The binder covered a patch of the Knr4/Smi1-like domain-containing protein from Hypericibacter made of short strands and neighbouring loops, with a helix at its edge. Acidic side chains lay there among glycines, serines and hydrophobic residues.

Target sequence: MSLKDFETAMRLIEENEDQADFVGPRDAALVDKAEKALGIKFPPSYRQFLLRLGAGSFGALEIYGVIDDEWEGSSVPDAVWYTLSERDEYDLPKHLLVIAAAGDGPLYCLKLGQEKEPPVIFYSPGLEEEEQDSEIAAADFGAFLLEGVRDELDA

Starting design, a 67-residue minibinder: SDIDEFEERQMIRRVRVYIEEYYDKYRDGYSEEEFAELIKRNIPHPRFNDQIGDIALEELREYERRR

Structure prediction before any mutation:
Amino acid sequence: MSLKDFETAMRLIEENEDQADFVGPRDAALVDKAEKALGIKFPPSYRQFLLRLGAGSFGALEIYGVIDDEWEGSSVPDAVWYTLSERDEYDLPKHLLVIAAAGDGPLYCLKLGQEKEPPVIFYSPGLEEEEQDSEIAAADFGAFLLEGVRDELDA
Amino acid sequence: SDIDEFEERQMIRRVRVYIEEYYDKYRDGYSEEEFAELIKRNIPHPRFNDQIGDIALEELREYERRR
Repeated sequence: MSLKDFETAMRLIEENEDQADFVGPRDAALVDKAEKALGIKFPPSYRQFLLRLGAGSFGALEIYGVIDDEWEGSSVPDAVWYTLSERDEYDLPKHLLVIAAAGDGPLYCLKLGQEKEPPVIFYSPGLEEEEQDSEIAAADFGAFLLEGVRDELDA
Repeated sequence: SDIDEFEERQMIRRVRVYIEEYYDKYRDGYSEEEFAELIKRNIPHPRFNDQIGDIALEELREYERRR
């Protein structure tokens, strides 16, 4: 389902290129290097996002991804830089991958685990575990991307 | 570089999105400089942090011209 939703989102982006500003396709070797830097395995739908778009925006929607391998000197929308920075500054759990910001404090994170396509959850830096929002933001990355693109097109 | 240009465009886009979202809520309660500082505080800290204040002022002035 996540890859199907991803492909639907890709078609909508391609049909509306005037709203798109992505860094572009990333080489598989760079994506593999990013996985090693984070100590994680990217879900298939998120990996496809990196391979085809990299990172960037569609209207007001911004999705963090992979830009290059200079992570110490990087910035938003570099997901590797952002996730590593949150680990260092706010003790972000290592099973969370930051993919976007909500704009009012919380982060959208892929909650990595046993699922091939894990959910997107909220994470609020600086809050105790008991204070974190337990609600799932999206069932998986493909759903997150598709809903975000649709919301931009309806705005 | 192409990457530097991309990242600058994304930063400017974030500033514009913030202004569109929060202008009506906050603008009357702050001076121009105070609102620009609010924008700066609410955008993640990229390597462009020293530039965000000036960019926010420029974008706010442009937004007000277009209203």

The binder's first helix made most of the starting contacts, running from the target's Ile67 and Asp68, past Phe22 and Asp21, to Glu62 and Ala60. Its third helix reached the target's Gly73. All structures and binding changes here came from computational modelling, and none was measured. Each mutant was built on, and compared with, the best design so far, called the baseline.

## Mutant 1: H45N

For H45N, the predicted verdict was neutral. The binder's His45, in a loop, had only grazed the target's Trp81. Asn45 hydrogen-bonded to the target's Ser75, while the binder's Pro46 settled against Trp81. An amide suits a serine hydroxyl, but the new contacts brought no clear advantage, and the baseline stood.

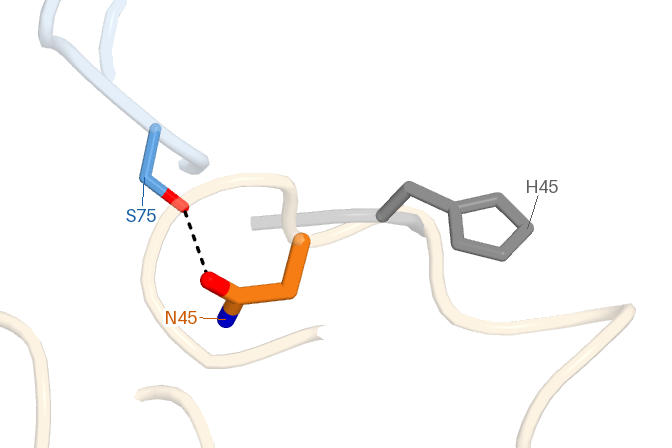
H45N beside the target's Ser75, with the old side chain in gray, the new one in orange and target residues in blue. Here and below, any dashes link polar atoms that lie close in one sampled model; the description keeps to bonds found in a majority of the models.

## Mutant 2: N42S

The binder bearing N42S was predicted to perform like the baseline. Neither asparagine nor serine at this loop position kept a lasting contact with the target, so exchanging one small polar residue for another probably changed little. Asn42 stayed.

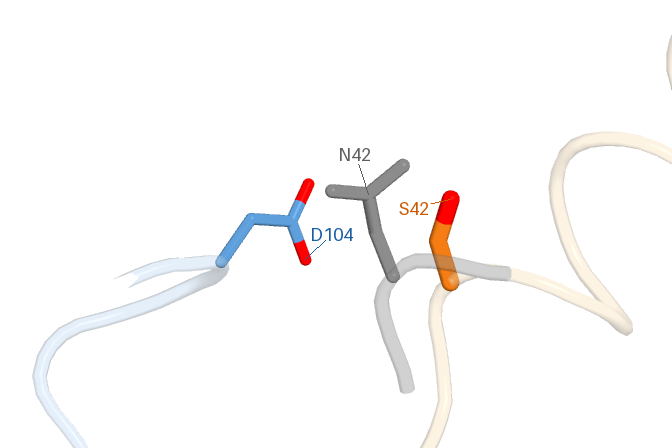
N42S near the target's Asp104.

## Mutant 3: E7R+V17Q+I43G+P44F

In the model, E7R+V17Q+I43G+P44F appeared to boost binding. On the binder's first helix, Glu7 had hardly reached the target. Arg7 lay against the target's Ile67, formed a salt bridge with Asp68 and hydrogen-bonded to Ser74, a sensible charge reversal beside an acidic loop. Gln17 gave up the contact that Val17 had made with the target's Ala60, and the binder's Gly43 and Phe44 only brushed the target near Ser75.

The pose shifted, bringing the binder's Phe6 onto the target's Ile67 and its Arg47 into a salt bridge with Glu70, although its Gln10 lost some hydrogen bonds. No single substitution could be credited, and all four entered the baseline.

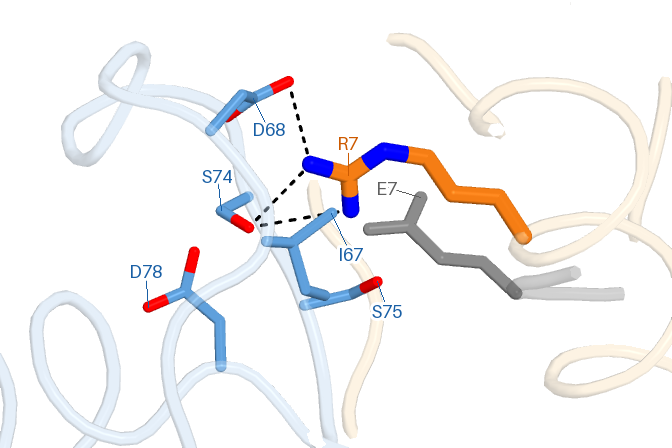
E7R with the target's Ile67, Asp68, Ser74, Ser75 and Asp78.

## Mutant 4: F6N

With F6N in place, the binder was predicted to fall far below the baseline. Its Phe6, on the first helix, had nestled among the target's Phe22, Val23, Gly56, Ile67 and Pro77. With asparagine, the model could not place the binder reliably. A small polar amide is presumably a poor substitute for a ring in such nonpolar surroundings.

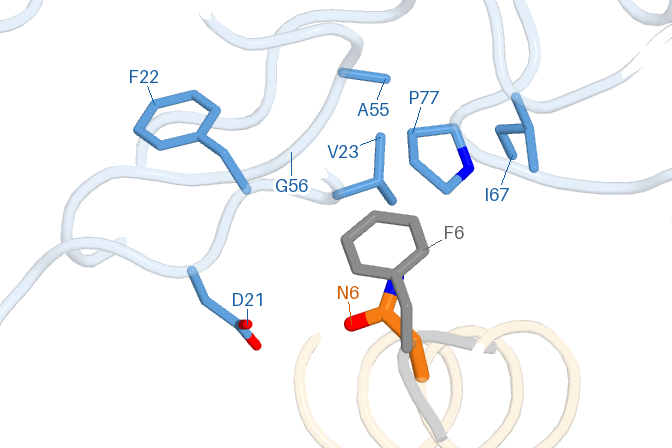
F6N among the target's Phe22, Val23, Gly56, Ile67 and Pro77.

## Mutant 5: F6L

The next change was F6L, and the binder's modelled hold became much looser. Leucine kept position 6 hydrophobic, yet no dependable pose emerged. This suggested that the target's pocket needed more than a greasy side chain, perhaps the reach and flat face of the ring.

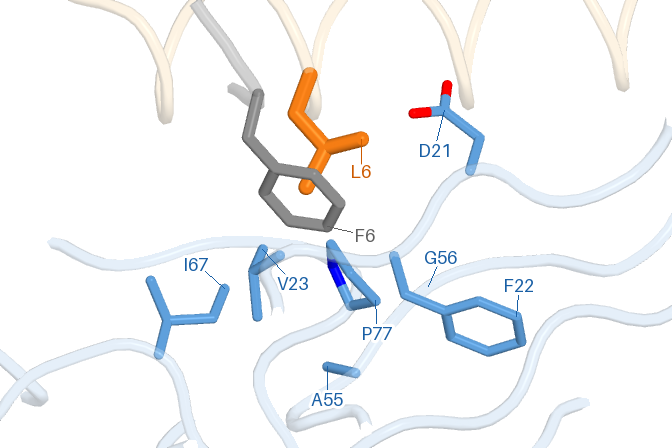
F6L among the target's Phe22, Val23, Gly56, Ile67 and Pro77.

## Mutant 6: R7Q+Q10Y+G43W+R47N

Our calculations indicated that R7Q+Q10Y+G43W+R47N disfavored complex formation. The binder's Gln7 still met the target's Ile67 and Ser74 and reached the Ser75 backbone, but had no charge to pair with Asp68. Tyr10 exchanged a hydrogen bond to the target's Asp21 for one to Glu62 and spread over the nearby surface. Trp43 touched the target's Gly103, and Asn47 left Glu70 and Gly73 for Glu89.

In the shifted pose, the binder's Arg13 also switched from the target's Glu62 to Asp21. Lost charge pairs may have outweighed the added packing, but the four effects could not be separated, and none of the substitutions was kept.

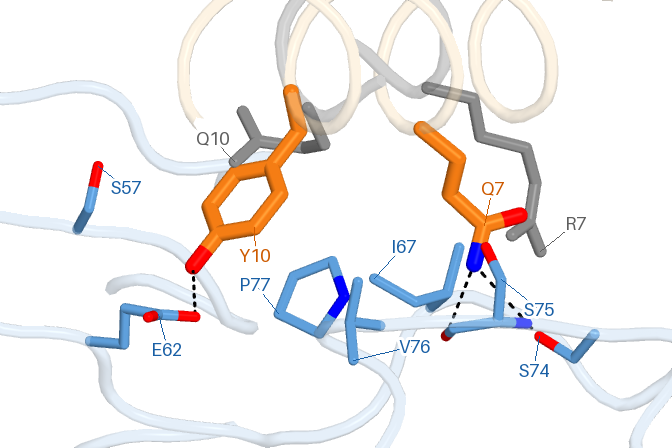
Q10Y and R7Q with the target's Ser57, Glu62, Ile67, Ser74, Ser75, Val76 and Pro77.

## Mutant 7: F6I

For F6I, the predicted verdict was a large loss. Isoleucine at binder position 6 left the pose uncertain, so there were no new contacts to interpret. It branches close to the backbone and, like leucine, probably could not fill the space between the target's Phe22, Ile67 and Pro77.

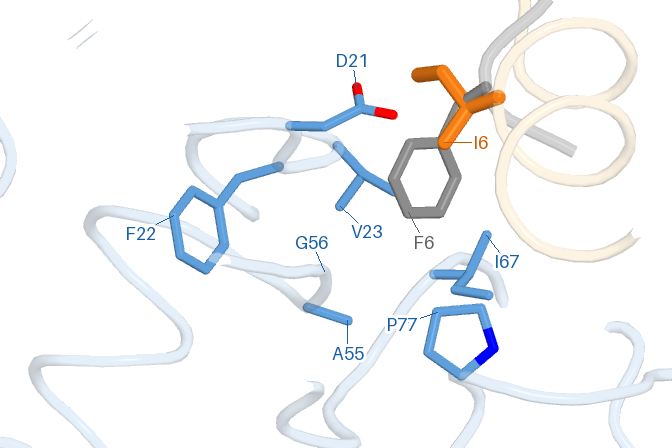
F6I among the target's Phe22, Val23, Gly56, Ile67 and Pro77.

## Mutant 8: F6T

The binder bearing F6T was predicted to underperform the baseline by a wide margin, again without a trustworthy pose. Threonine is small, branched and partly polar. The simplest reading of these four replacements was that the pocket depended on aromatic bulk, and the binder kept Phe6.

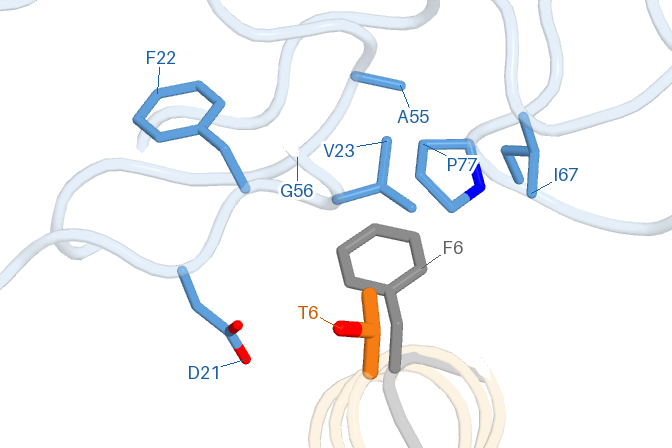
F6T, laid onto the earlier design's pose, among the target's Phe22, Val23, Gly56, Ile67 and Pro77.

## Mutant 9: R47S

In the model, R47S appeared neutral. On the binder's third helix, Arg47 had paired with the target's Glu70 and hydrogen-bonded to the Gly73 backbone, whereas Ser47 scarcely reached Gly73. Meanwhile the binder's Arg13 gained a hydrogen bond to the target's Ser57, and its His45 met Trp81. Either these compensated or the salt bridge was worth little, as is common for exposed charge pairs. Arg47 stayed.

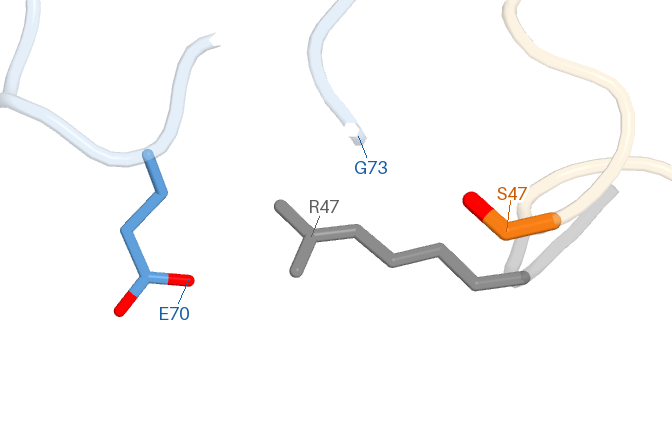
R47S beside the target's Glu70 and Gly73.

## Mutant 10: R13T

With R13T in place, the binder matched the baseline in predicted binding. From the first helix, Arg13 had bonded to the backbone of the target's Gly59 and Ala60 and paired with Glu62; the shorter Thr13 made no persistent contact. The binder's Arg47 also lost its bridge to Glu70. However, binder loop residues 43 to 45 closed onto the target's Ser74, Ser75 and Val76, adding backbone hydrogen bonds that may have offset the losses. The baseline was unchanged.

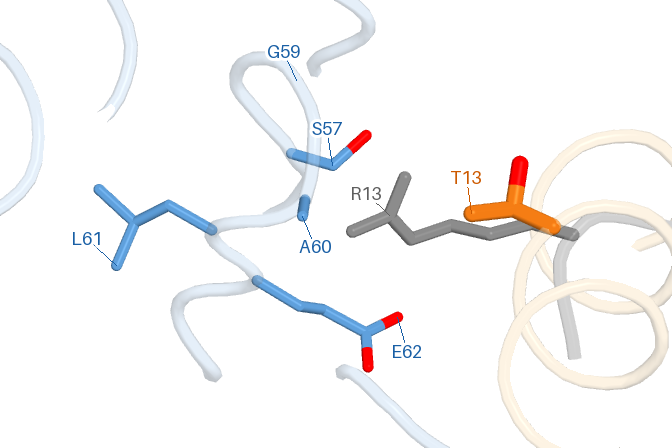
R13T with the target's Ser57, Gly59, Ala60, Leu61 and Glu62.

## Mutant 11: I3V

Next came I3V, which left the modelled hold neither tighter nor looser. Near the start of the binder's first helix, both isoleucine and valine rested on the target's Ile67. One carbon fewer evidently sufficed for this hydrophobic contact, and Ile3 was retained.

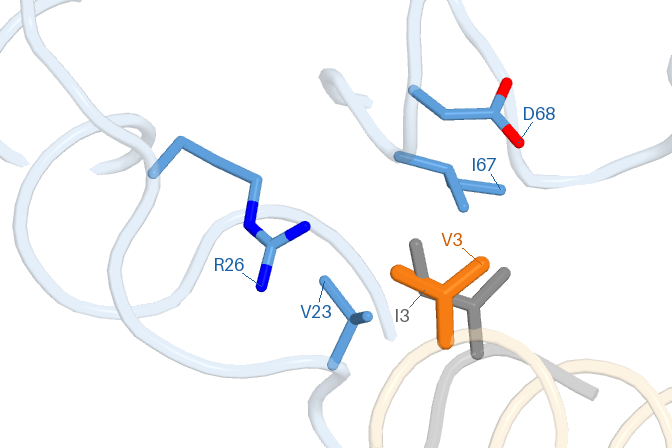
I3V with the target's Val23, Arg26, Ile67 and Asp68.

## Mutant 12: R14W

Our calculations indicated that R14W favored complex formation, and it joined the baseline. Arg14, on the binder's first helix, had formed a salt bridge with the target's Glu62 and leaned on Val76. Trp14 showed no consistent contact at this stage, and the binder's Arg7 slipped off the target's Ile67.

The gains lay in the binder's loop, where Gly43 made a backbone hydrogen bond with the target's Val76 and Phe44 covered Ser75 and Val76. The indole may have helped seat that loop, but similar contacts had appeared with R13T for no net benefit, so they explained the result only partly.

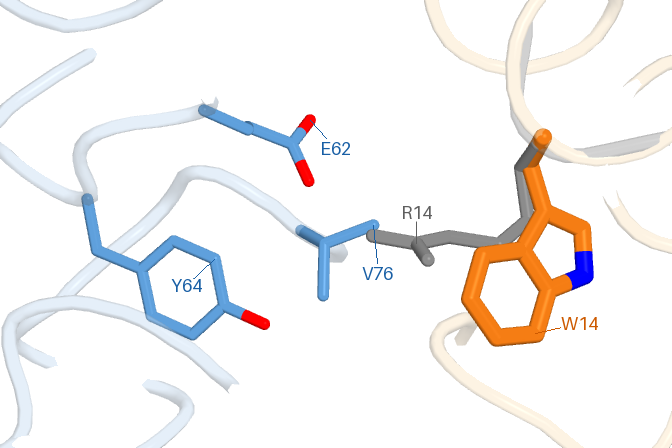
R14W near the target's Glu62, Tyr64 and Val76.

## Mutant 13: R7Y+Q10R+D28A+H45N

For R7Y+Q10R+D28A+H45N, the predicted verdict was a large loss. The binder's Tyr7 touched the target's Ile67 and kept a hydrogen bond to Ser74, but lost the Asp68 salt bridge. Arg10 turned from the target's Asp21 and Pro77 to Glu62 and Val76. Asn45 abandoned the target's Gly73 and Ser74 backbone for Ser75, while binder position 28 stayed clear of the interface.

The pose moved, and the binder's Phe6 came off the target's Ile67. New salt bridges from the binder's Arg13 and Arg47 apparently did not make up for this rearrangement. The set was dropped, with no one substitution identifiable as the cause.

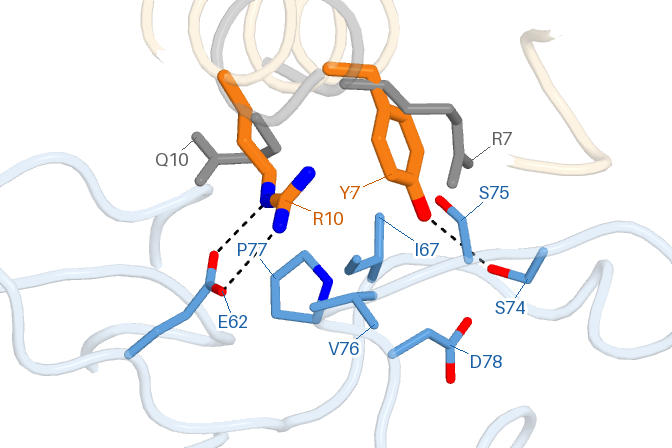
R7Y and Q10R with the target's Glu62, Ile67, Ser74, Ser75, Val76, Pro77 and Asp78.

## Mutant 14: F44T

The binder bearing F44T underperformed the baseline in the prediction. Phe44 had covered the target's Ser75 and Val76, whereas Thr44 found no stable partner. As the pose shifted, the binder's Gly43 and His45 lost their backbone hydrogen bonds, and its Phe48 left the target's Ser74. The ring seemed to hold the surrounding loop against the target, so it stayed.

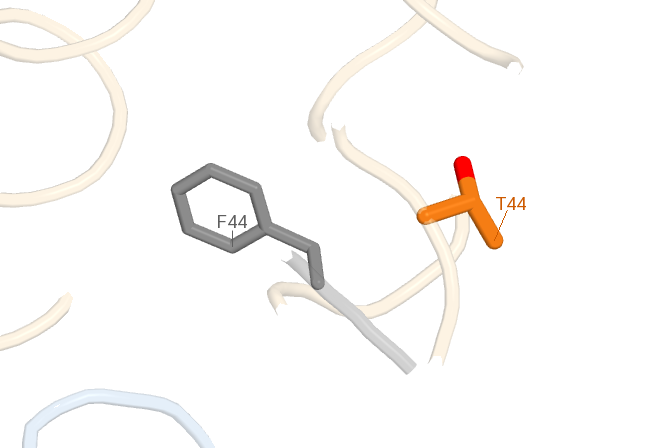
F44T, with the old binder laid onto the new pose and no target residue close enough to draw.

## Mutant 15: Y22L

In the model, Y22L appeared to boost binding, and it was carried forward. Neither tyrosine nor leucine at this position in the binder's first helix made regular contact with the target, so the contacts offered no explanation. Leucine favors helices and might have steadied the binder's own fold.

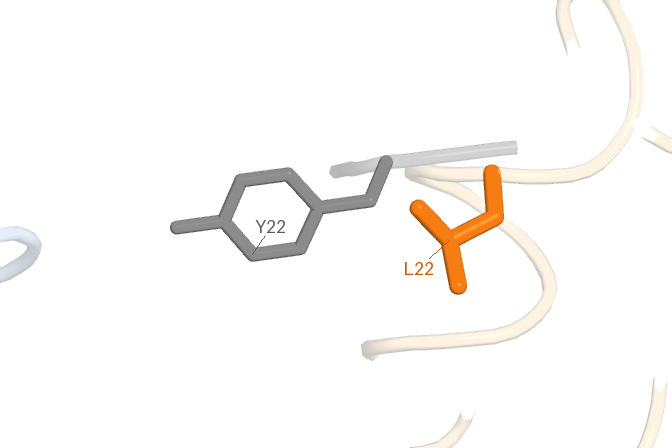
Y22L, with no target residue close enough to draw.

## Mutant 16: F6Y+Q10L+H45F+R47F

With F6Y+Q10L+H45F+R47F in place, the binder was predicted to fare far worse than the baseline, and its position could not be established. Tyr6 added a hydroxyl to the ring that had occupied the target's nonpolar pocket. The binder's Leu10 and Phe47 lacked the polar groups that had engaged the target's Asp21 and Glu70, and Phe45 replaced the histidine beside Gly73. Any of these might have contributed, and all were discarded.

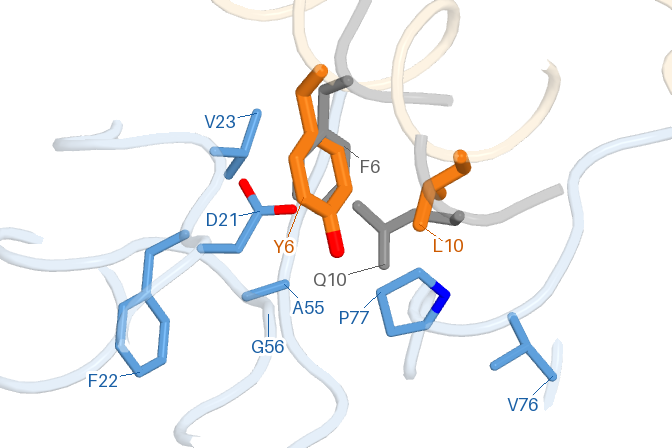
F6Y and Q10L with the target's Asp21, Phe22, Val23, Gly56, Val76 and Pro77.

## Mutant 17: H45N

The change was H45N, now on the current baseline, and the modelled hold became much looser. The binder's His45 had lain on the target's Gly73, sharing a backbone hydrogen bond with Ser74. Asn45 still touched both and bonded to the backbone of Glu72 and Ser74. Despite small gains elsewhere, the binder's Trp14, which by now rested on the target's Val76, lost that contact, as did its Gly43 and Phe44.

The same substitution had been neutral in the starting design. Position 45 probably came to matter once the loop was seated, so a tolerance seen in one background did not transfer to another.

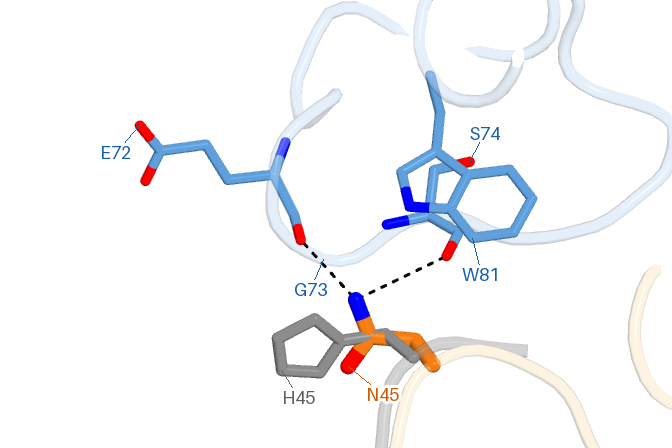
H45N with the target's Glu72, Gly73, Ser74 and Trp81.

## What the predictions favored

The best design was mutant 15, carrying E7R+R14W+V17Q+Y22L+I43G+P44F. Its predicted binding was far better than the starting design's, and its interface was modelled with confidence.

Final design: SDIDEFRERQMIRWVRQYIEELYDKYRDGYSEEEFAELIKRNGFHPRFNDQIGDIALEELREYERRR

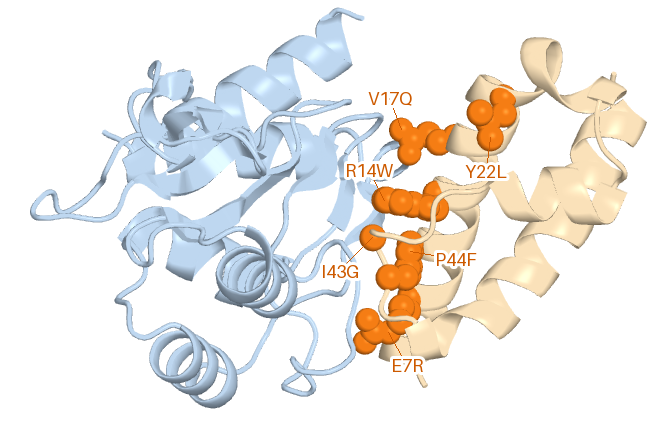
The whole final complex, with the target in pale blue, the binder in pale orange and side chains that differ from the start as orange spheres.

Above all, the predictions favored phenylalanine at binder position 6, in the pocket formed by the target's Phe22, Val23, Gly56, Ile67 and Pro77. They also favored a binder loop lying along the target's Gly73 to Val76, with Gly43 and His45 pairing backbone to backbone, aromatic Phe44 covering Ser75 and Val76, and Trp14 alongside on the first helix.

Around these anchors, the best design paired Arg7 with the target's Asp68, and Arg9 and Gln10 with its Asp21, though none was tested alone. Leucine was preferred to tyrosine at binder position 22, away from the interface. Binder positions 3, 13, 42 and 47 each accepted a smaller residue in the background tested.

The changes to avoid, by these predictions, were aliphatic or small polar residues at binder position 6, threonine at 44, and asparagine at 45 once the loop was seated. Extra salt bridges were no sure benefit when they came with the loss of packing at the pocket or backbone pairing along the loop.